The target is the C-terminal domain of glutathione S-transferase 3 from chicken (Gallus gallus).

Target sequence: DLKERALIDMYVGGTDDLMGFLLSFPFLSAEDKVKQCAFVVEKATSRYFPAYEKVLKDHGQDFLVGNRLSWADIHLLEAILMVEEKKSDALSGFPLLQAFKKRISSIPTIKKFLAPGSKRKPI

Starting minibinder sequence: SAEELYYKAFLRFLERAEPFFSKELAPLIKLYWLYRYFPDGRIKEYVEKYKDQREAIVKKLKELIKNAEPSETQREIFESLIKLLEQ

Predicted starting complex, target first:
Amino acid sequence: DLKERALIDMYVGGTDDLMGFLLSFPFLSAEDKVKQCAFVVEKATSRYFPAYEKVLKDHGQDFLVGNRLSWADIHLLEAILMVEEKKSDALSGFPLLQAFKKRISSIPTIKKFLAPGSKRKPI
Amino acid sequence: SAEELYYKAFLRFLERAEPFFSKELAPLIKLYWLYRYFPDGRIKEYVEKYKDQREAIVKKLKELIKNAEPSETQREIFESLIKLLEQ
Repeated sequence: DLKERALIDMYVGGTDDLMGFLLSFPFLSAEDKVKQCAFVVEKATSRYFPAYEKVLKDHGQDFLVGNRLSWADIHLLEAILMVEEKKSDALSGFPLLQAFKKRISSIPTIKKFLAPGSKRKPI
Repeated sequence: SAEELYYKAFLRFLERAEPFFSKELAPLIKLYWLYRYFPDGRIKEYVEKYKDQREAIVKKLKELIKNAEPSETQREIFESLIKLLEQ
């Protein structure tokens, strides 16, 4: 569906912008890491998480697009996890994103990838 | 398959982001994040791709270990990348 593909691309673009703020993080000075961490958390909670919360609220469905798992959900989940590594209560105030995180993380193949001891490492 | 899904999604993300990084920073970002998510994956292909920049990349990684106060995880990744690059 061309409409659904366009929505997927838009949502992936937004989450990629947010995650992009963290791509340089390991290479920053200690002082700049503190500043970048604060910047990323502020952007996530003031702009990106409210926008995705509204998407979920507006259609009432379990996934961002098409009432089925798509790349948009995978990107949003990863963006959420990266932000939560920097501020553990970052989803405070976003109950639909909290449920979304739990729901997507519980999908068996994704749950296995996220399990403790898996190859995926913290930032 | 979850690994494959994340791998493809993350590679696409890195490819879209790469033009926004300097030539100095882009190999560091690519190697670091590929190693972080896929240490057993195709990291060797990228190590080979950047072989002409190997000494510069290793020097920068060593400077980061010394000067940037990396987390335990960041230090582990920097050290692993140095090993791979110096093989």

All structures and binding outcomes here are computer predictions, not measurements.

## Variant 1: T73W

T73W, in the binder's fourth helix, was predicted to leave the complex about as stable as before. Threonine had rested against the target's P122, and tryptophan also reached K121. The extra contact brought no evident benefit, so the starting design remained the incumbent.

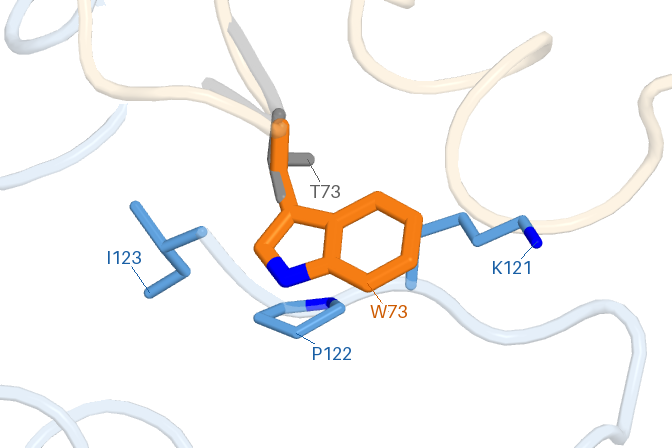
T73W near target K121, P122 and I123, with the old side chain gray, the new one orange and target residues blue. Only one of the repeated predictions is pictured each time, with dashes for its possible hydrogen bonds; the discussion ignores those that don't recur across predictions.

## Variant 2: Q74E

Next door, Q74E was predicted to stabilize the complex slightly, and it became the incumbent. Both side chains lay against target P26, but a hydrogen bond to target K33 became a salt bridge. Pairing that lysine with a negative charge probably supplied the gain.

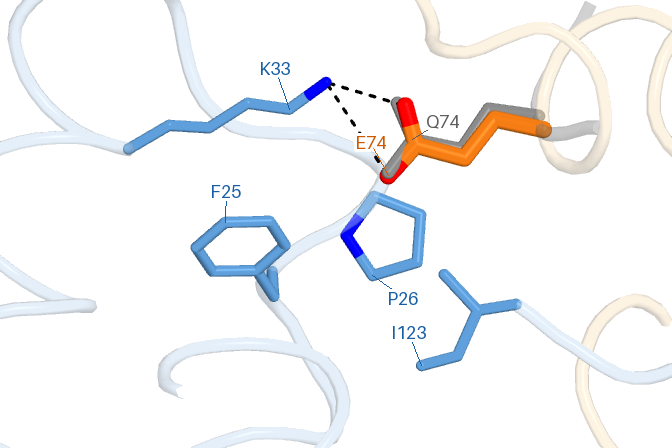
Q74E with target F25, P26, K33 and I123.

## Variant 3: W33Y

The helix 2 mutation W33Y made little difference to predicted stability and was dropped. Tyrosine kept the hydrogen bond to the backbone of target L23, added one to L22, and traded contact with M82 for I123. These changes may have balanced out.

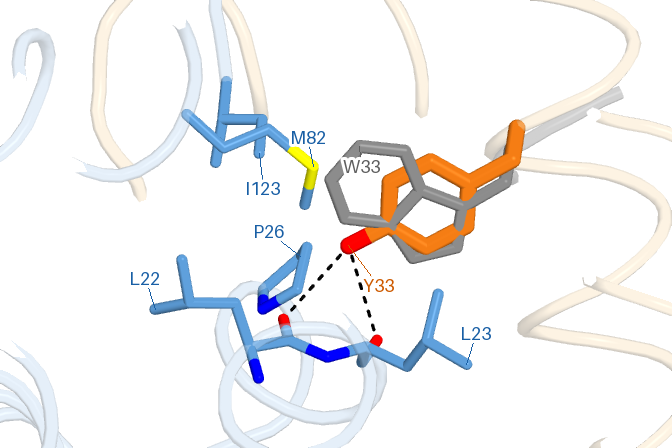
W33Y among target L22, L23, P26, M82 and I123.

## Variant 4: L28F and Y37I

Together, L28F and Y37I in helix 2 were predicted to destabilize the complex. Binder position 28 met target F27 either way. Isoleucine, however, lost tyrosine's hydrogen bond to target E78 and only grazed E78, F113 and R120. That looked the likelier cause, though neither mutation was tested alone.

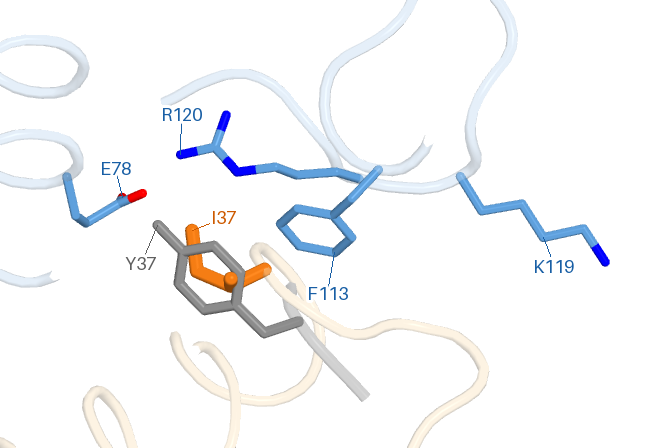
Y37I with target E78, F113, K119 and R120.

## Variant 5: Y6N and Y32F

Combining Y6N in helix 1 with Y32F in helix 2 left predicted stability level, and the incumbent stayed. The small asparagine touched target W71 but gave up I74, F113 and a hydrogen bond to E78. Phenylalanine kept target P26 and F27 and added I123, so a gain could have masked a loss.

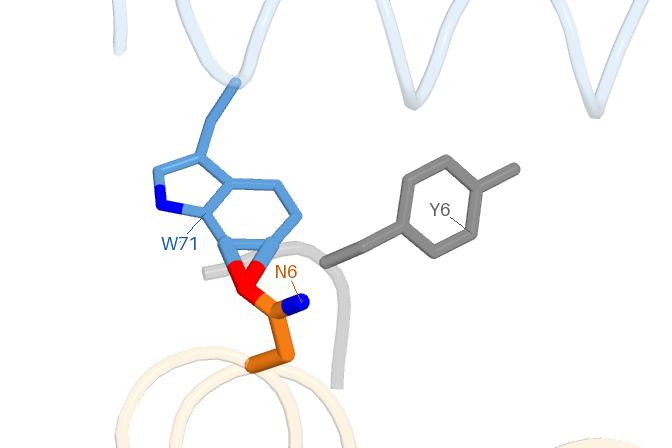
Y6N beside target W71, with the old binder overlaid on the new pose.

## Variant 6: W33Y and R36K

Pairing W33Y with R36K in helix 2 was predicted to destabilize the complex. Lysine preserved the salt bridge to target E85 but lost arginine's side-chain hydrogen bond to the backbone of target K121. Because W33Y alone had been neutral, suspicion fell on R36K or on the combination.

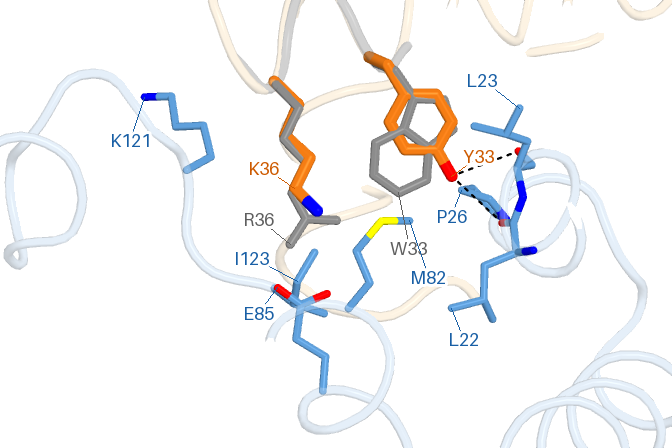
R36K and W33Y with target L22, L23, P26, M82, E85, K121 and I123.

## Variant 7: F21Y and L25V

With F21Y in a loop and L25V in helix 2, the complex was predicted to be no more or less stable, and neither was kept. Either ring at binder position 21 touched target L23. The shorter valine lost leucine's contact with target F27, suggesting that this contact was dispensable.

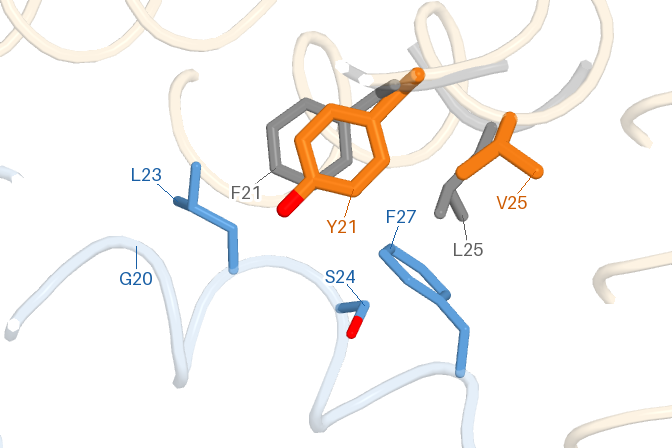
F21Y and L25V near target G20, L23, S24 and F27.

## Variant 8: Y32F

On its own, Y32F was predicted to stabilize the complex, and it joined Q74E in the incumbent. The ring stayed against target P26 and F27 and gained I123. These nonpolar neighbors plausibly suited a ring without a hydroxyl. The result also implied that Y6N had cancelled this benefit in variant 5.

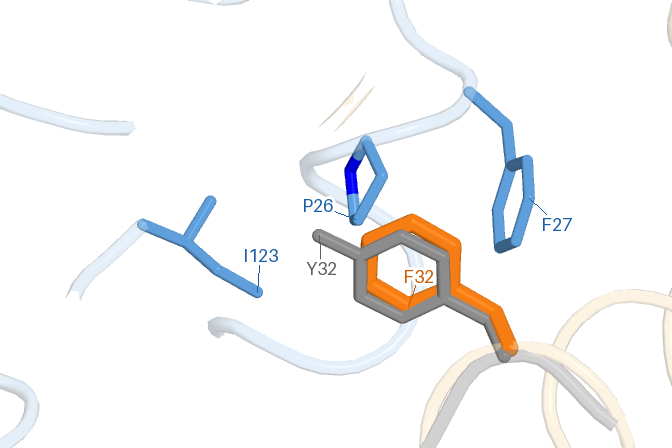
Y32F with target P26, F27 and I123.

## Variant 9: L64Y and F78Y

Two new tyrosines, L64Y in helix 3 and F78Y in helix 4, were predicted to destabilize the complex. Binder position 64 still touched target F27, while position 78 lost F27 and gained a hydrogen bond to the backbone of target P26. Hydroxyls may have been costly on this greasy patch, but the two effects could not be separated.

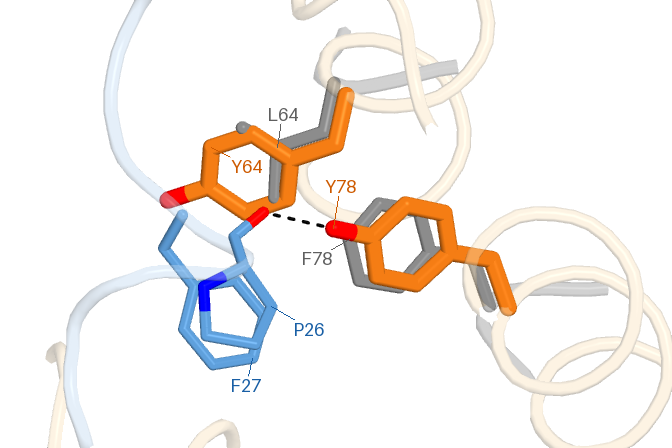
F78Y and L64Y around target P26 and F27.

## Variant 10: E74I

E74I had no appreciable effect on predicted stability, so glutamate stayed. Isoleucine gave up the salt bridge to target K33, kept P26, and added F25 and I123. Nonpolar packing apparently made up for the missing charge pair.

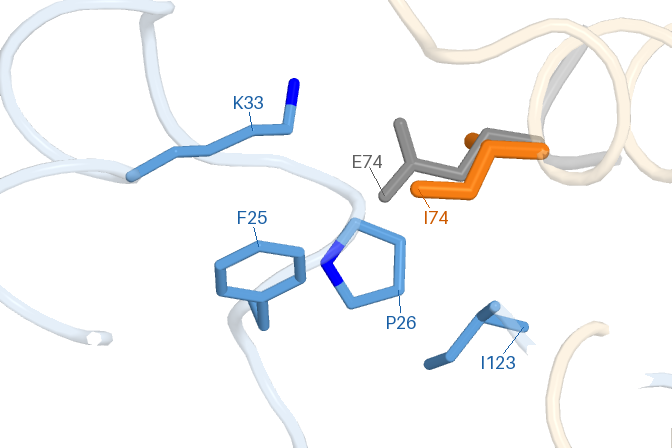
E74I with target F25, P26, K33 and I123.

## Variant 11: F20K and A68G

A slight stabilization of the complex was predicted for F20K in helix 1 with the loop mutation A68G, and both entered the incumbent. Phenylalanine had made no lasting target contact, and lysine only brushed target D17. Alanine had skimmed target L28, A30 and K33, and glycine just L28. Such faint contacts did not explain the gain.

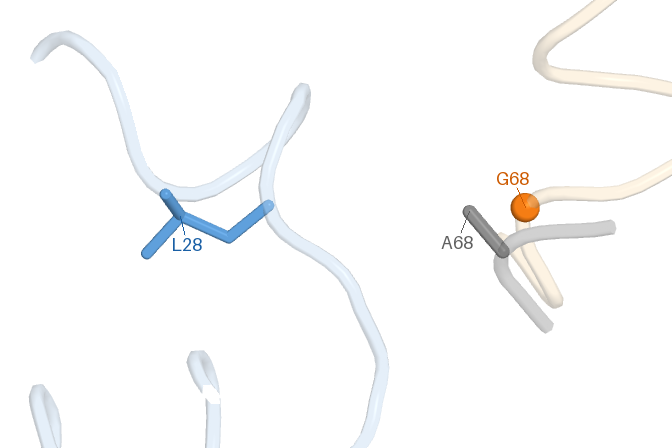
A68G near target L28.

## Variant 12: Y6E and I29W

The variant carrying Y6E and I29W was predicted to destabilize the complex. Like asparagine before it, glutamate touched target W71 instead of I74, E78 and F113, and it may also have been repelled by E78. In helix 2, tryptophan kept target F27 but lost L23. Either mutation could have been responsible.

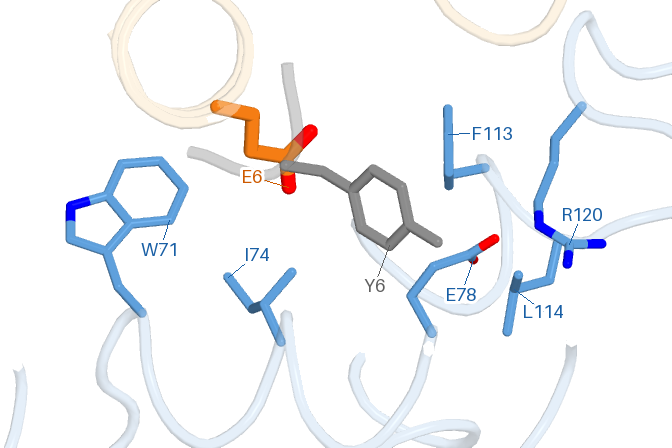
Y6E with target W71, I74, E78, F113, L114 and R120.

## Variant 13: F13L and F32Y

Predicted stability held steady when F13L in helix 1 accompanied the reversion F32Y, leaving the incumbent in place. Leucine retained target D16, M19 and L23 but not G20, while tyrosine lost target I123. Nearby, binder R12 and R16 gained salt bridges to target D16 and D17, respectively, perhaps offsetting those losses.

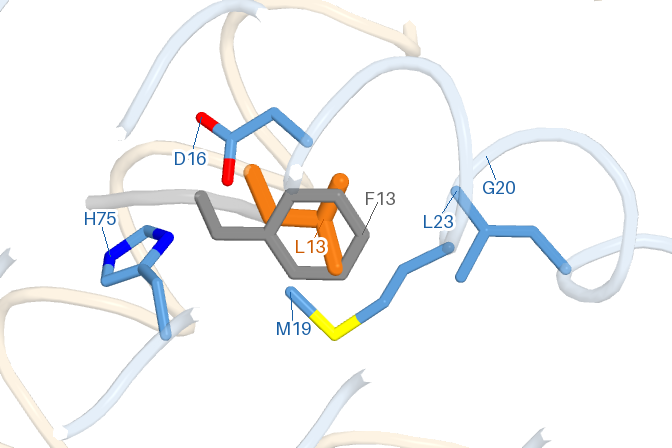
F13L among target D16, M19, G20, L23 and H75.

## Variant 14: F32Y

By itself, F32Y was predicted to destabilize the complex and was discarded. Restoring the hydroxyl again cost the contact with target I123, mirroring variant 8. This hinted that F13L had compensated for the reversion in variant 13.

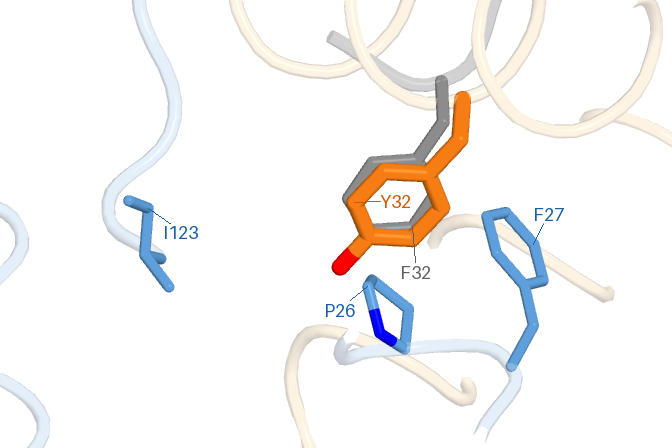
F32Y with target P26, F27 and I123.

## Variant 15: L25Q and W33H

L25Q and W33H, both in helix 2, were predicted to stabilize the complex and were carried forward. Glutamine left target F27 and only grazed S24. Histidine kept the packing and backbone hydrogen bond with target L23 but shed P26, M82 and I123.

Elsewhere, binder F32 lost target I123, so that contact seemed inessential, while binder T73 and I77 gained target K121. The smaller ring may have let the binder settle differently, but the contacts offered no clear explanation, and neither mutation could be credited alone.

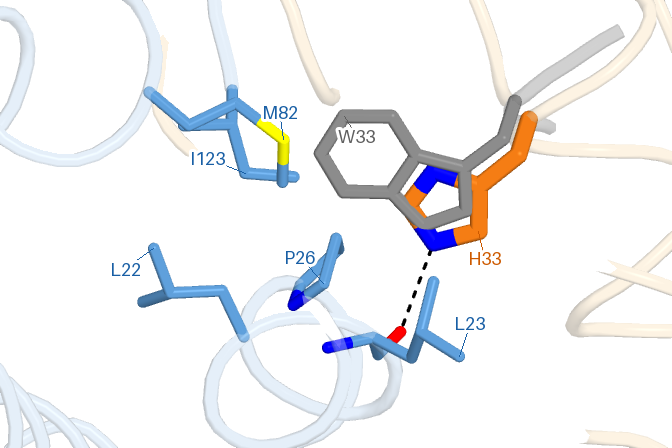
W33H with target L22, L23, P26, M82 and I123.

## Variant 16: F32L and I77D

F32L, together with I77D in helix 4, was predicted to destabilize the complex greatly. Leucine still touched target P26 and F27, and aspartate replaced packing against target K121 with a salt bridge. That charge pair may have been poor compensation for losing both an aromatic ring and isoleucine's nonpolar surface, though each mutation's share was unknown.

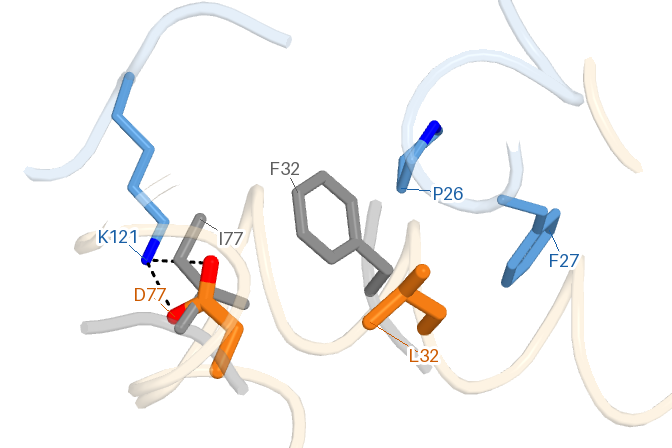
F32L and I77D with target P26, F27 and K121.

## What this target wants

The best design was variant 15, carrying F20K, L25Q, Y32F, W33H, A68G and Q74E. Its complex was predicted to be far more stable than the starting one, with a confidently modelled interface.

Final sequence: SAEELYYKAFLRFLERAEPKFSKEQAPLIKLFHLYRYFPDGRIKEYVEKYKDQREAIVKKLKELIKNGEPSETEREIFESLIKLLEQ

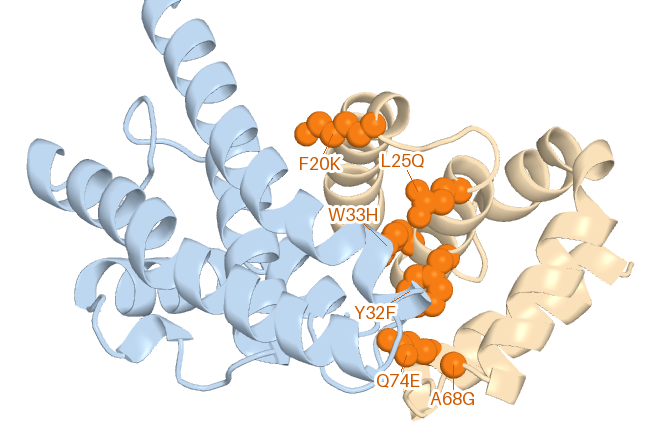
The final complex, with the target pale blue, the binder pale orange and the side chains that differ from the start as orange spheres.

The predictions favor nonpolar cover for the target's P26 and F27, supplied by binder L28, I29, F32, L64 and F78. The clearest preference is for phenylalanine over tyrosine at position 32. Binder F13, L14 and F21 cover target L23, while position 33 suits a ring that can hydrogen bond to the L23 backbone. It need not be as large as tryptophan.

Around target E78 and F113, the favored designs keep tyrosines at binder positions 6 and 37. They also keep arginine at 36, bonded to the backbone of target K121. Binder R16, D40 and E74 pair with target D16, K119 and K33, respectively, although isoleucine serves about equally well at 74.

The changes to avoid are less certain, because most came in pairs. The predictions argue against replacing those two tyrosines with smaller side chains, swapping binder R36 for lysine, adding hydroxyls around target P26 and F27, or combining leucine at 32 with aspartate at 77. An extra hydrogen bond or salt bridge does not guarantee a predicted gain, especially when nonpolar packing is lost along the way.